The target is a helix-turn-helix domain protein from Acidobacteria bacterium ADurb.Bin051.

Target sequence: MTAHLEPWIVTLQAFAGMVDLSHRTIANDLTARDRSRRARWPEFRKVGRRWLTTTDAIRAWHDAIDPASLSPAVARAIERAKAS

Starting nanobody, numbered sequentially along the chain: EVQLVESGGGLVQAGDSLRLSCTASGRTDDIFATAWFRQAPGKEREFVSVIIPDLDRIDYADSVRGRFSISADSAKNTVYLQMNSLKPEDTAVYYCAVAGMVRLDGLRRPSQYSHWGQGTQVTVSS

Modelled complex:
């Protein structure tokens, strides 16, 4: 078992930039009562006033949605997180 | 898309104080961590301090702990470095840097930061 380095912490704003959407659009889904809207996105947690996710959560989300449609920005973020 | 402007550097005598400012513009909502680094002639860039306001997280290099203080004014998109009891060894170009994603165990590494200011010179004479 390889030693697991901590994943990178990614703000909602940084993630929104990776998928070329307004962070406000994603935030509206994250706060929706409708579970299907929240399920559109990686797992986020609200810490203080900021929504945060991790590169592990983004990878899991991307793999689950469409593994053939990898955004270049998301791919670069995932690869940066793997490098030491 | 993020631009950083440092200010507040200058020539001072040992024991004096200076306050550096790092003002961000552009996509400032992308900023999660803001750090100060410094580089003296002939030396590698050295971590000075970092703040992650949303996590109430602050760290200092041992060489400046107790003398320097980092703070943020989110309304002005500005991070400050208050430098007290300055020593000749503090002479360097000071850079601010920002990141929208970080590893918490790597905050002292320059490679964590995506955007850098041009730097401001601090010179402390004896």
């Amino acid at each position: 078992m390889t030693a697991h380095l901590e994943p990178w912490i990614v703000t909602l704003q940084a993630f929104a930039g990776m998928v070329d959407l307004s962070h406000r659009t994603i935030a509206n889904d994250l706060t929706a009562r409708d579970r299907s809207r929240r399920a559109r996105w990686p797992e986020f947690r609200k810490v203080g006033r900021r929504w945060l996710t991790t590169t592990d959560a983004i990878r899991a989300w991307h793999d689950a949605i469409d593994p053939a449609s990898l955004s270049p920005a998301v791919a670069r973020a995932i690869e940066r997180a793997k490098a030491s | 898309e993020v631009q950083l402007v440092e200010s507040g550097g200058g020539l001072v005598q040992a024991g004096d104080s200076l306050r550096l400012s790092c003002t961000a513009s552009g996509r400032t909502d992308d900023i999660f961590a803001t750090a100060w680094f410094r580089q003296a002639p002939g030396k590698e860039r050295e971590f000075v301090s970092v703040i992650i306001p949303d996590l109430d997280r602050i760290d200092y290099a041992d060489s400046v702990r107790g003398r320097f203080s980092i703070s943020a004014d989110s309304a002005k998109n500005t991070v400050y470095l208050q430098m007290n009891s300055l020593k000749p060894e503090d002479t360097a170009v000071y850079y601010c840097a920002v990141a929208g994603m970080v590893r918490l165990d790597g905050l002292r590494r320059p490679s964590q930061y995506s955007h850098w200011g041009q730097g401001t010179q601090v010179t402390v004479s004896s």

Everything said here about structures and binding comes from computational prediction rather than measurement.

## Trial 1: position 100

The CDR3 mutation p.Gly100Ser was computed to be favorable and became the baseline. Glycine had only grazed target residues Ile9, Val10, Thr11 and Ala14. Serine's backbone hydrogen-bonded to the backbone and side chain of Thr11, while binder Met101 reached target Met18. Replacing flexible glycine may have steadied the loop against the target's strand.

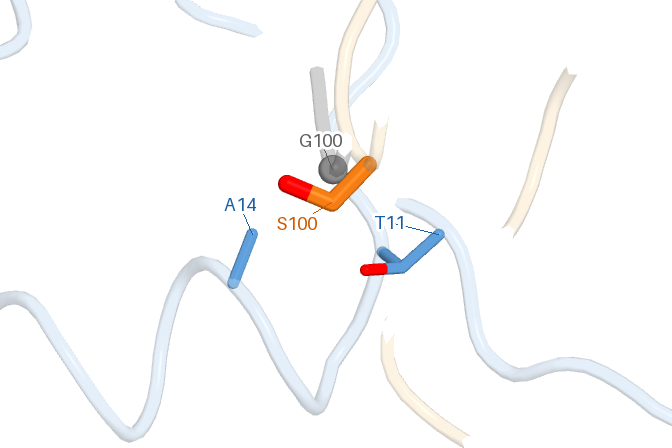
The p.Gly100Ser site, with the old side chain in gray, the new in orange, and target Thr11 and Ala14 in blue. Each close-up shows one of several predicted models, with close polar atoms joined by dashes; the text counts only contacts that most of the models share.

## Trial 2: position 103

In CDR3, p.Arg103Lys was computed to be neutral and was not kept. Arginine had lain against target Trp8 and hydrogen-bonded to the backbone of Glu6. Lysine lost that bond but touched both residues, suggesting that another long, positive side chain could serve.

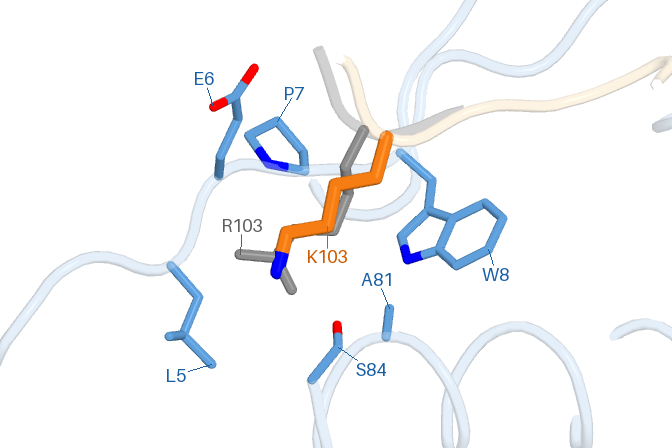
The p.Arg103Lys site beside target Glu6 and Trp8.

## Trial 3: position 32

The CDR1 mutation p.Phe32Arg was computed to be strongly unfavorable and was discarded. Phenylalanine had rested on target Ile9, Thr11 and Leu52, whereas arginine yielded no reliable complex. A charged group probably suited this largely nonpolar patch poorly.

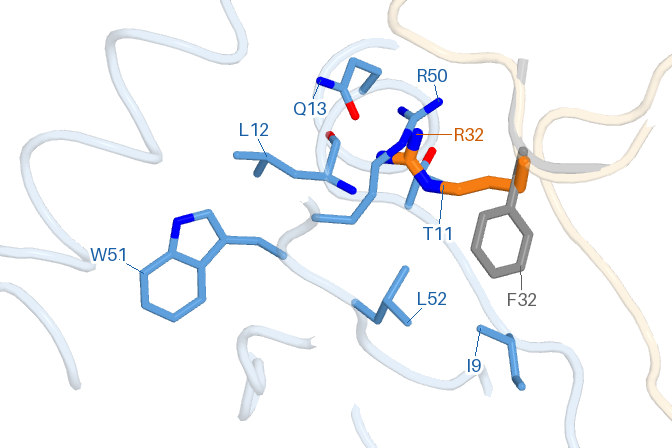
The p.Phe32Arg variant laid onto the baseline's pose, near target Ile9, Thr11, Arg50 and Leu52.

## Trial 4: position 101

For p.Met101Phe in CDR3, the computed effect was strongly unfavorable, so methionine stayed. It had nestled among target Trp8, Val10 and Met18, but the variant could not be placed with confidence. Although both residues are hydrophobic, a rigid ring may not have fitted where a flexible chain did.

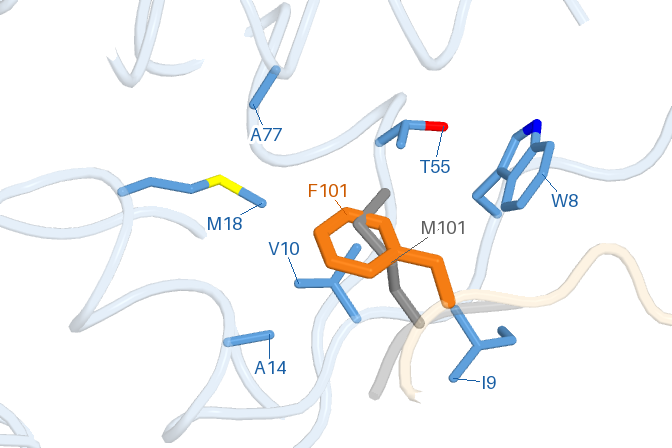
The p.Met101Phe site among target Trp8, Val10 and Met18.

## Trial 5: positions 100 and 103

Together, p.Ser100Phe and p.Arg103Met were computed to be highly unfavorable and were dropped. Binder Ser100 had bonded to target Thr11, and binder Arg103 had engaged target Glu6 and Trp8. No dependable arrangement emerged for the variant. Added bulk at 100 or lost charge at 103 could have been responsible.

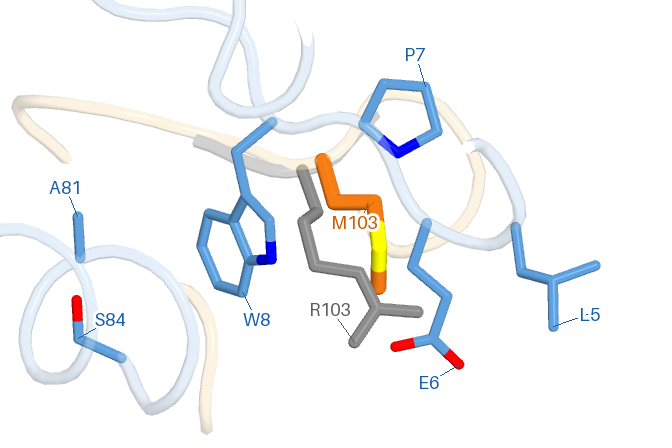
The p.Arg103Met site near target Glu6 and Trp8.

## Trial 6: position 103

On its own, p.Arg103Trp was computed to be very unfavorable, leaving the baseline unchanged. Arginine's contacts with target Glu6 and Trp8 gave way to an uncertain placement of the nanobody. Since lysine had been tolerated, this site seemed to prefer a slender, positive chain to a broad, neutral ring.

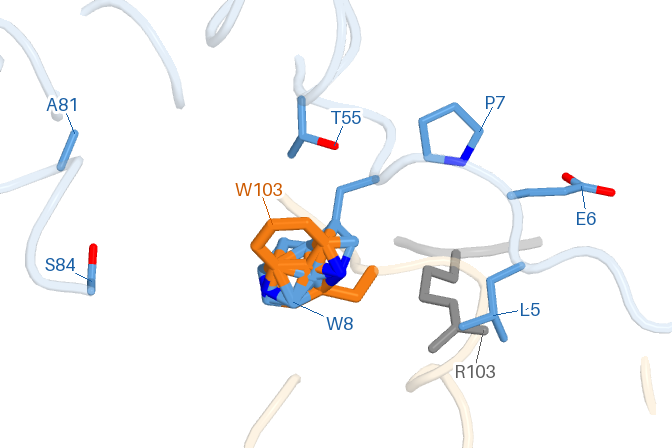
The p.Arg103Trp site near target Glu6, Pro7 and Trp8.

## Trial 7: positions 54 and 102

The pairing of p.Asp54Val in CDR2 with p.Val102Phe in CDR3 was computed to be strongly unfavorable and was set aside. Binder Asp54 had formed salt bridges with target Arg49 and Arg50, and binder Val102 had paired backbones with target Ile9. The variant gave no trustworthy complex. Removing the charge or crowding the backbone pairing might each explain this.

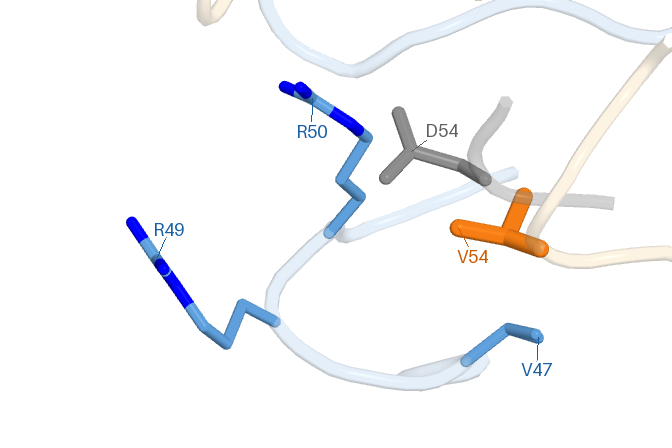
The p.Asp54Val site beside target Val47, Arg49 and Arg50.

## Trial 8: positions 30 and 32

In CDR1, p.Asp30Thr with p.Phe32Tyr was computed to be unfavorable, and neither was retained. Threonine leaned on target Gln13, which aspartate had only brushed, and tyrosine preserved the ring's contacts with target Ile9, Thr11 and Leu52. However, binder Met101 lost touch with target Met18. That loss may have mattered, but it could not be assigned to either mutation.

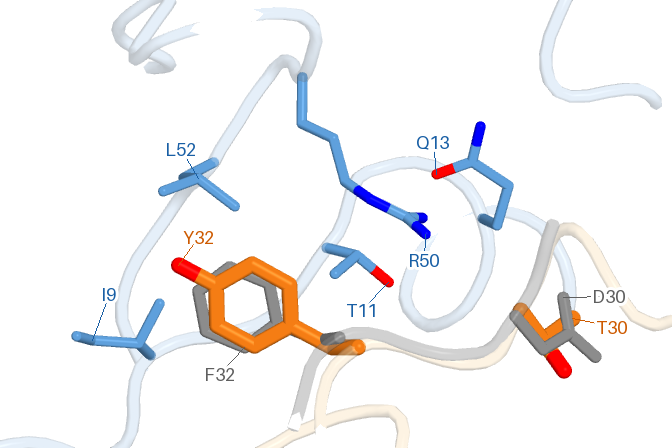
The p.Asp30Thr and p.Phe32Tyr sites with target Ile9, Thr11, Gln13 and Leu52.

## Trial 9: position 29

The computed effect of p.Asp29Gln in CDR1 was neutral, and aspartate remained. Both residues hydrogen-bonded through their backbone to target Arg50. The longer glutamine added a hydrogen bond to target His23, so an extra contact did not guarantee a better design.

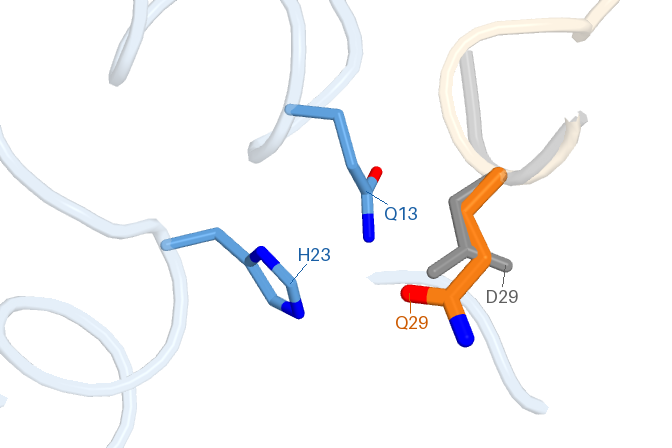
The p.Asp29Gln site near target Gln13 and His23.

## Trial 10: position 31

Also in CDR1, p.Ile31Lys was computed to make little difference and was not adopted. Lysine kept isoleucine's hydrogen bond to target Arg50. That bond came from the binder's backbone, which probably explained why so different a side chain was tolerated.

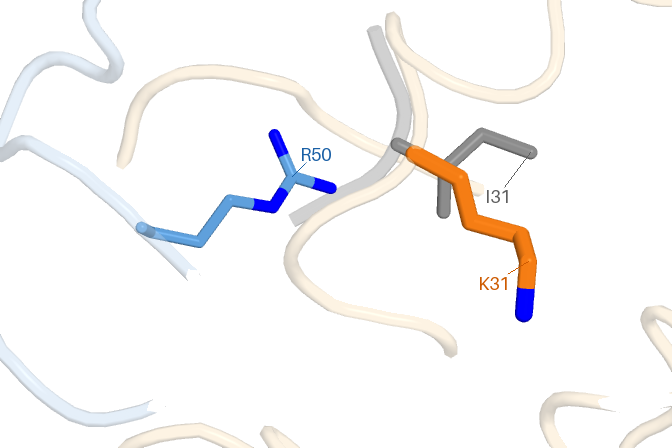
The p.Ile31Lys site beside target Arg50.

## Trial 11: positions 54 and 100

Combining p.Asp54Gly with p.Ser100Gly was computed to be strongly unfavorable, and the baseline stood. Binder Asp54 had bridged to target Arg49 and Arg50, and binder Ser100 had bonded to target Thr11, but the variant found no convincing orientation. The starting design had formed a modelled interface with Gly100, so the further damage pointed to the loss of Asp54, plausibly of its negative charge.

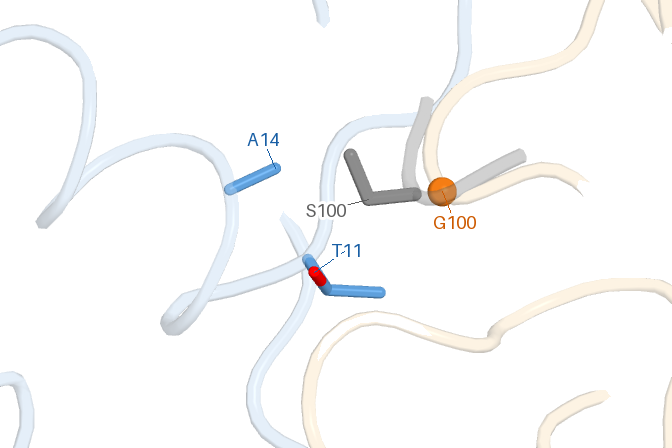
The p.Ser100Gly site beside target Thr11 and Ala14.

## Trial 12: position 32

The mutation p.Phe32Val was computed to be highly unfavorable and was rejected. With valine replacing the ring that had covered target Ile9, Thr11 and Leu52, no reliable complex was predicted. Hydrophobicity alone seemed insufficient, as only aromatic residues at this position had preserved those contacts.

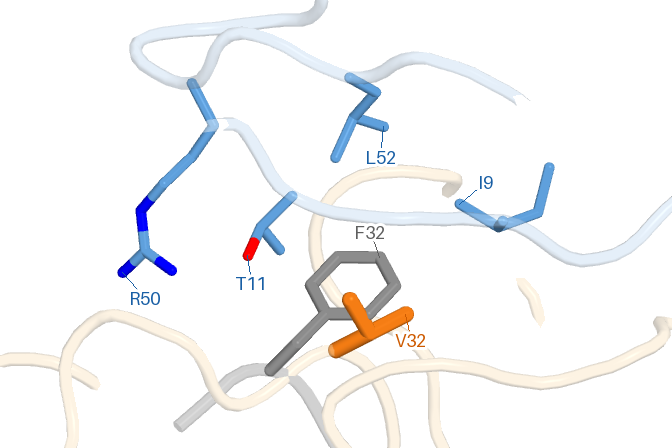
The p.Phe32Val site facing target Ile9, Thr11, Arg50 and Leu52.

## Trial 13: position 109

In CDR3, p.Arg109Lys was computed to be neutral, and arginine was left in place. Neither residue touched the target consistently, so this charge-preserving exchange apparently had little to disturb.

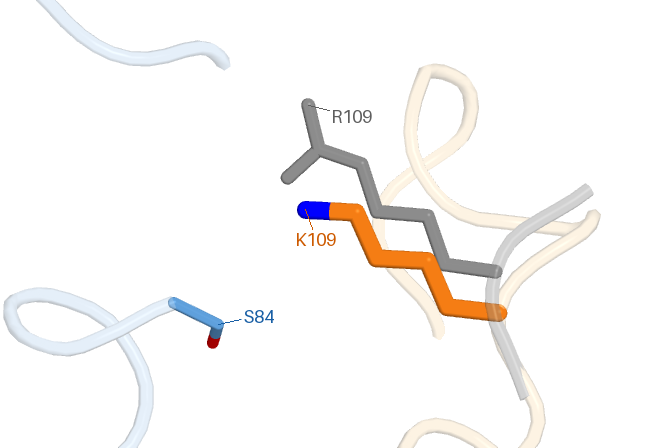
The p.Arg109Lys site, shown with target Ser84.

## Trial 14: positions 31 and 105

Jointly, p.Ile31Gly in CDR1 and p.Asp105Asn in CDR3 were computed to have no appreciable effect and were not carried forward. Glycine retained the backbone bond to target Arg50, and asparagine rested against target Glu6 as aspartate had. Binder Phe32 also reached target Arg50, and binder Asp54 bonded to the backbone of target Arg49, without evident benefit.

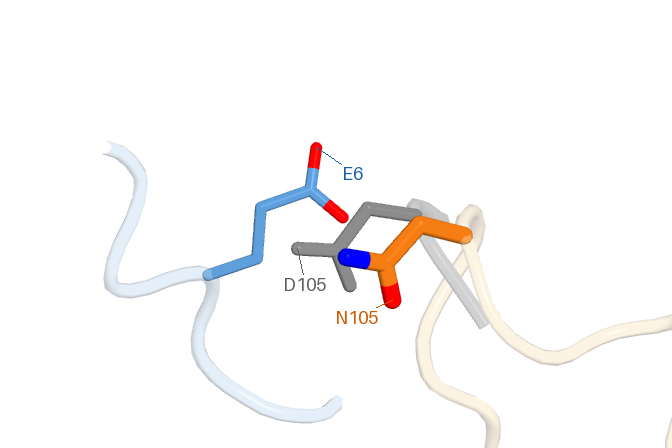
The p.Asp105Asn site beside target Glu6.

## Trial 15: positions 31 and 33

The CDR1 pair p.Ile31Val and p.Ala33Val was computed to be favorable, and both entered the baseline. Position 31 kept its backbone bond to target Arg50, while position 33 still had no lasting target contact. Binder Phe32 gained contact with target Arg50, binder Asp54 bonded to the backbone of target Arg49, and binder Arg103 traded its hydrogen bond with target Glu6 for simple contact. The Phe32 and Asp54 gains had also appeared in trial 14, so the contacts did not clearly explain the improvement, and neither mutation could be credited alone.

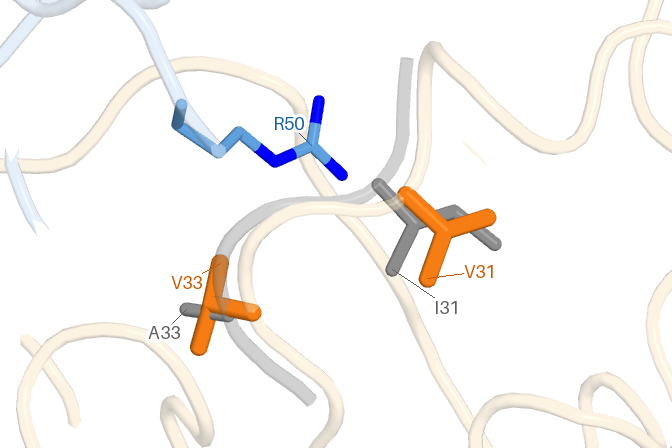
The p.Ile31Val and p.Ala33Val sites, shown with target Arg50.

## Trial 16: position 105

In CDR3, p.Asp105Ser was computed to be favorable and joined the baseline. Aspartate had merely lain against target Glu6, whereas serine hydrogen-bonded to it through both side chain and backbone. Binder Arg103 and Leu104 also bonded to that glutamate, and binder Leu55 touched target Val47. Relief of charge repulsion may have helped, but neutral asparagine had brought no gain in trial 14, albeit alongside another mutation. Serine's small size and hydroxyl therefore probably mattered too.

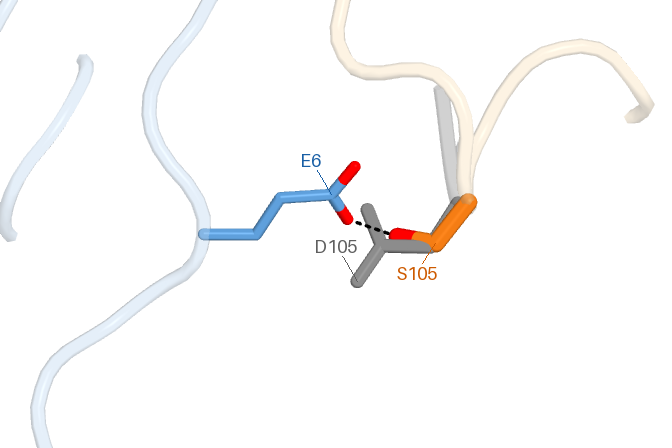
The p.Asp105Ser site beside target Glu6.

## Trial 17: positions 100 and 103

Together, p.Ser100Pro and p.Arg103Asn were computed to be unfavorable and were not kept. Proline maintained the backbone bonds to target Thr11 and added contact with Ala14. Asparagine still engaged target Glu6 and Trp8, but lacked the bonds that arginine had by then made to the backbone of target Ala81 and Ser84. Binder Leu104 and Ser105 lost their backbone bonds to target Glu6, and binder Leu55 left target Val47. Either shorter reach at 103 or a loop reshaped by proline could have contributed.

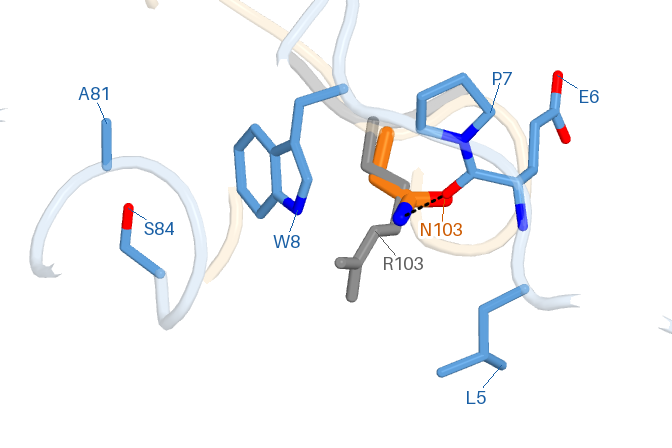
The p.Arg103Asn site with target Glu6, Trp8, Ala81 and Ser84.

## The resulting design

The best design was the baseline from trial 16, carrying p.Ile31Val, p.Ala33Val, p.Gly100Ser and p.Asp105Ser. It was computed to be far more favorable than the starting nanobody, although confidence in its interface was only moderate.

Final sequence: EVQLVESGGGLVQAGDSLRLSCTASGRTDDVFVTAWFRQAPGKEREFVSVIIPDLDRIDYADSVRGRFSISADSAKNTVYLQMNSLKPEDTAVYYCAVASMVRLSGLRRPSQYSHWGQGTQVTVSS

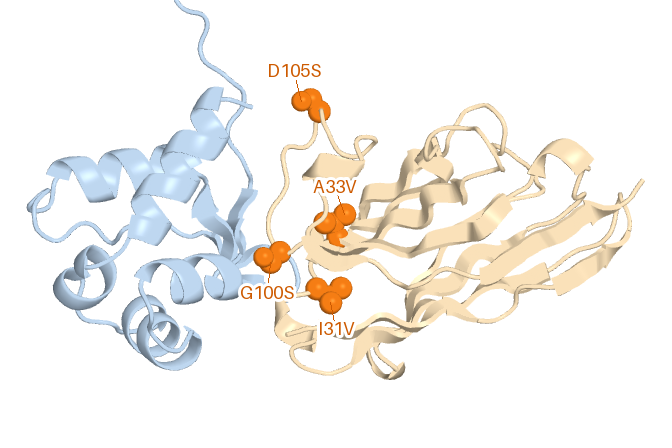
The whole final complex, with the target in pale blue, the binder in pale orange and side chains that differ from the start as orange spheres.

## What the predictions favored

The predictions favored a CDR3 running along the target's Ile9 to Thr11 strand, held by backbone bonds from binder Ser100 and Val102. Side chains completed the fit: flexible, hydrophobic Met101 against target Trp8, Val10 and Met18, a long, positive residue at 103 beside target Glu6 and Trp8, and small, polar Ser105 at target Glu6. Outside CDR3, they favored phenylalanine at binder position 32, over target Ile9, Thr11 and Leu52, and acidic Asp54 opposite target Arg50. Binder positions 29, 31 and 109 tolerated the substitutions tried, and valines at 31 and 33 helped as a pair.

The clearest things to avoid were arginine or valine at binder position 32, phenylalanine at 101, tryptophan at 103 and loss of the aspartate at 54. Bulky rings at 100 and 102 were also suspect, although they were tested only alongside other mutations.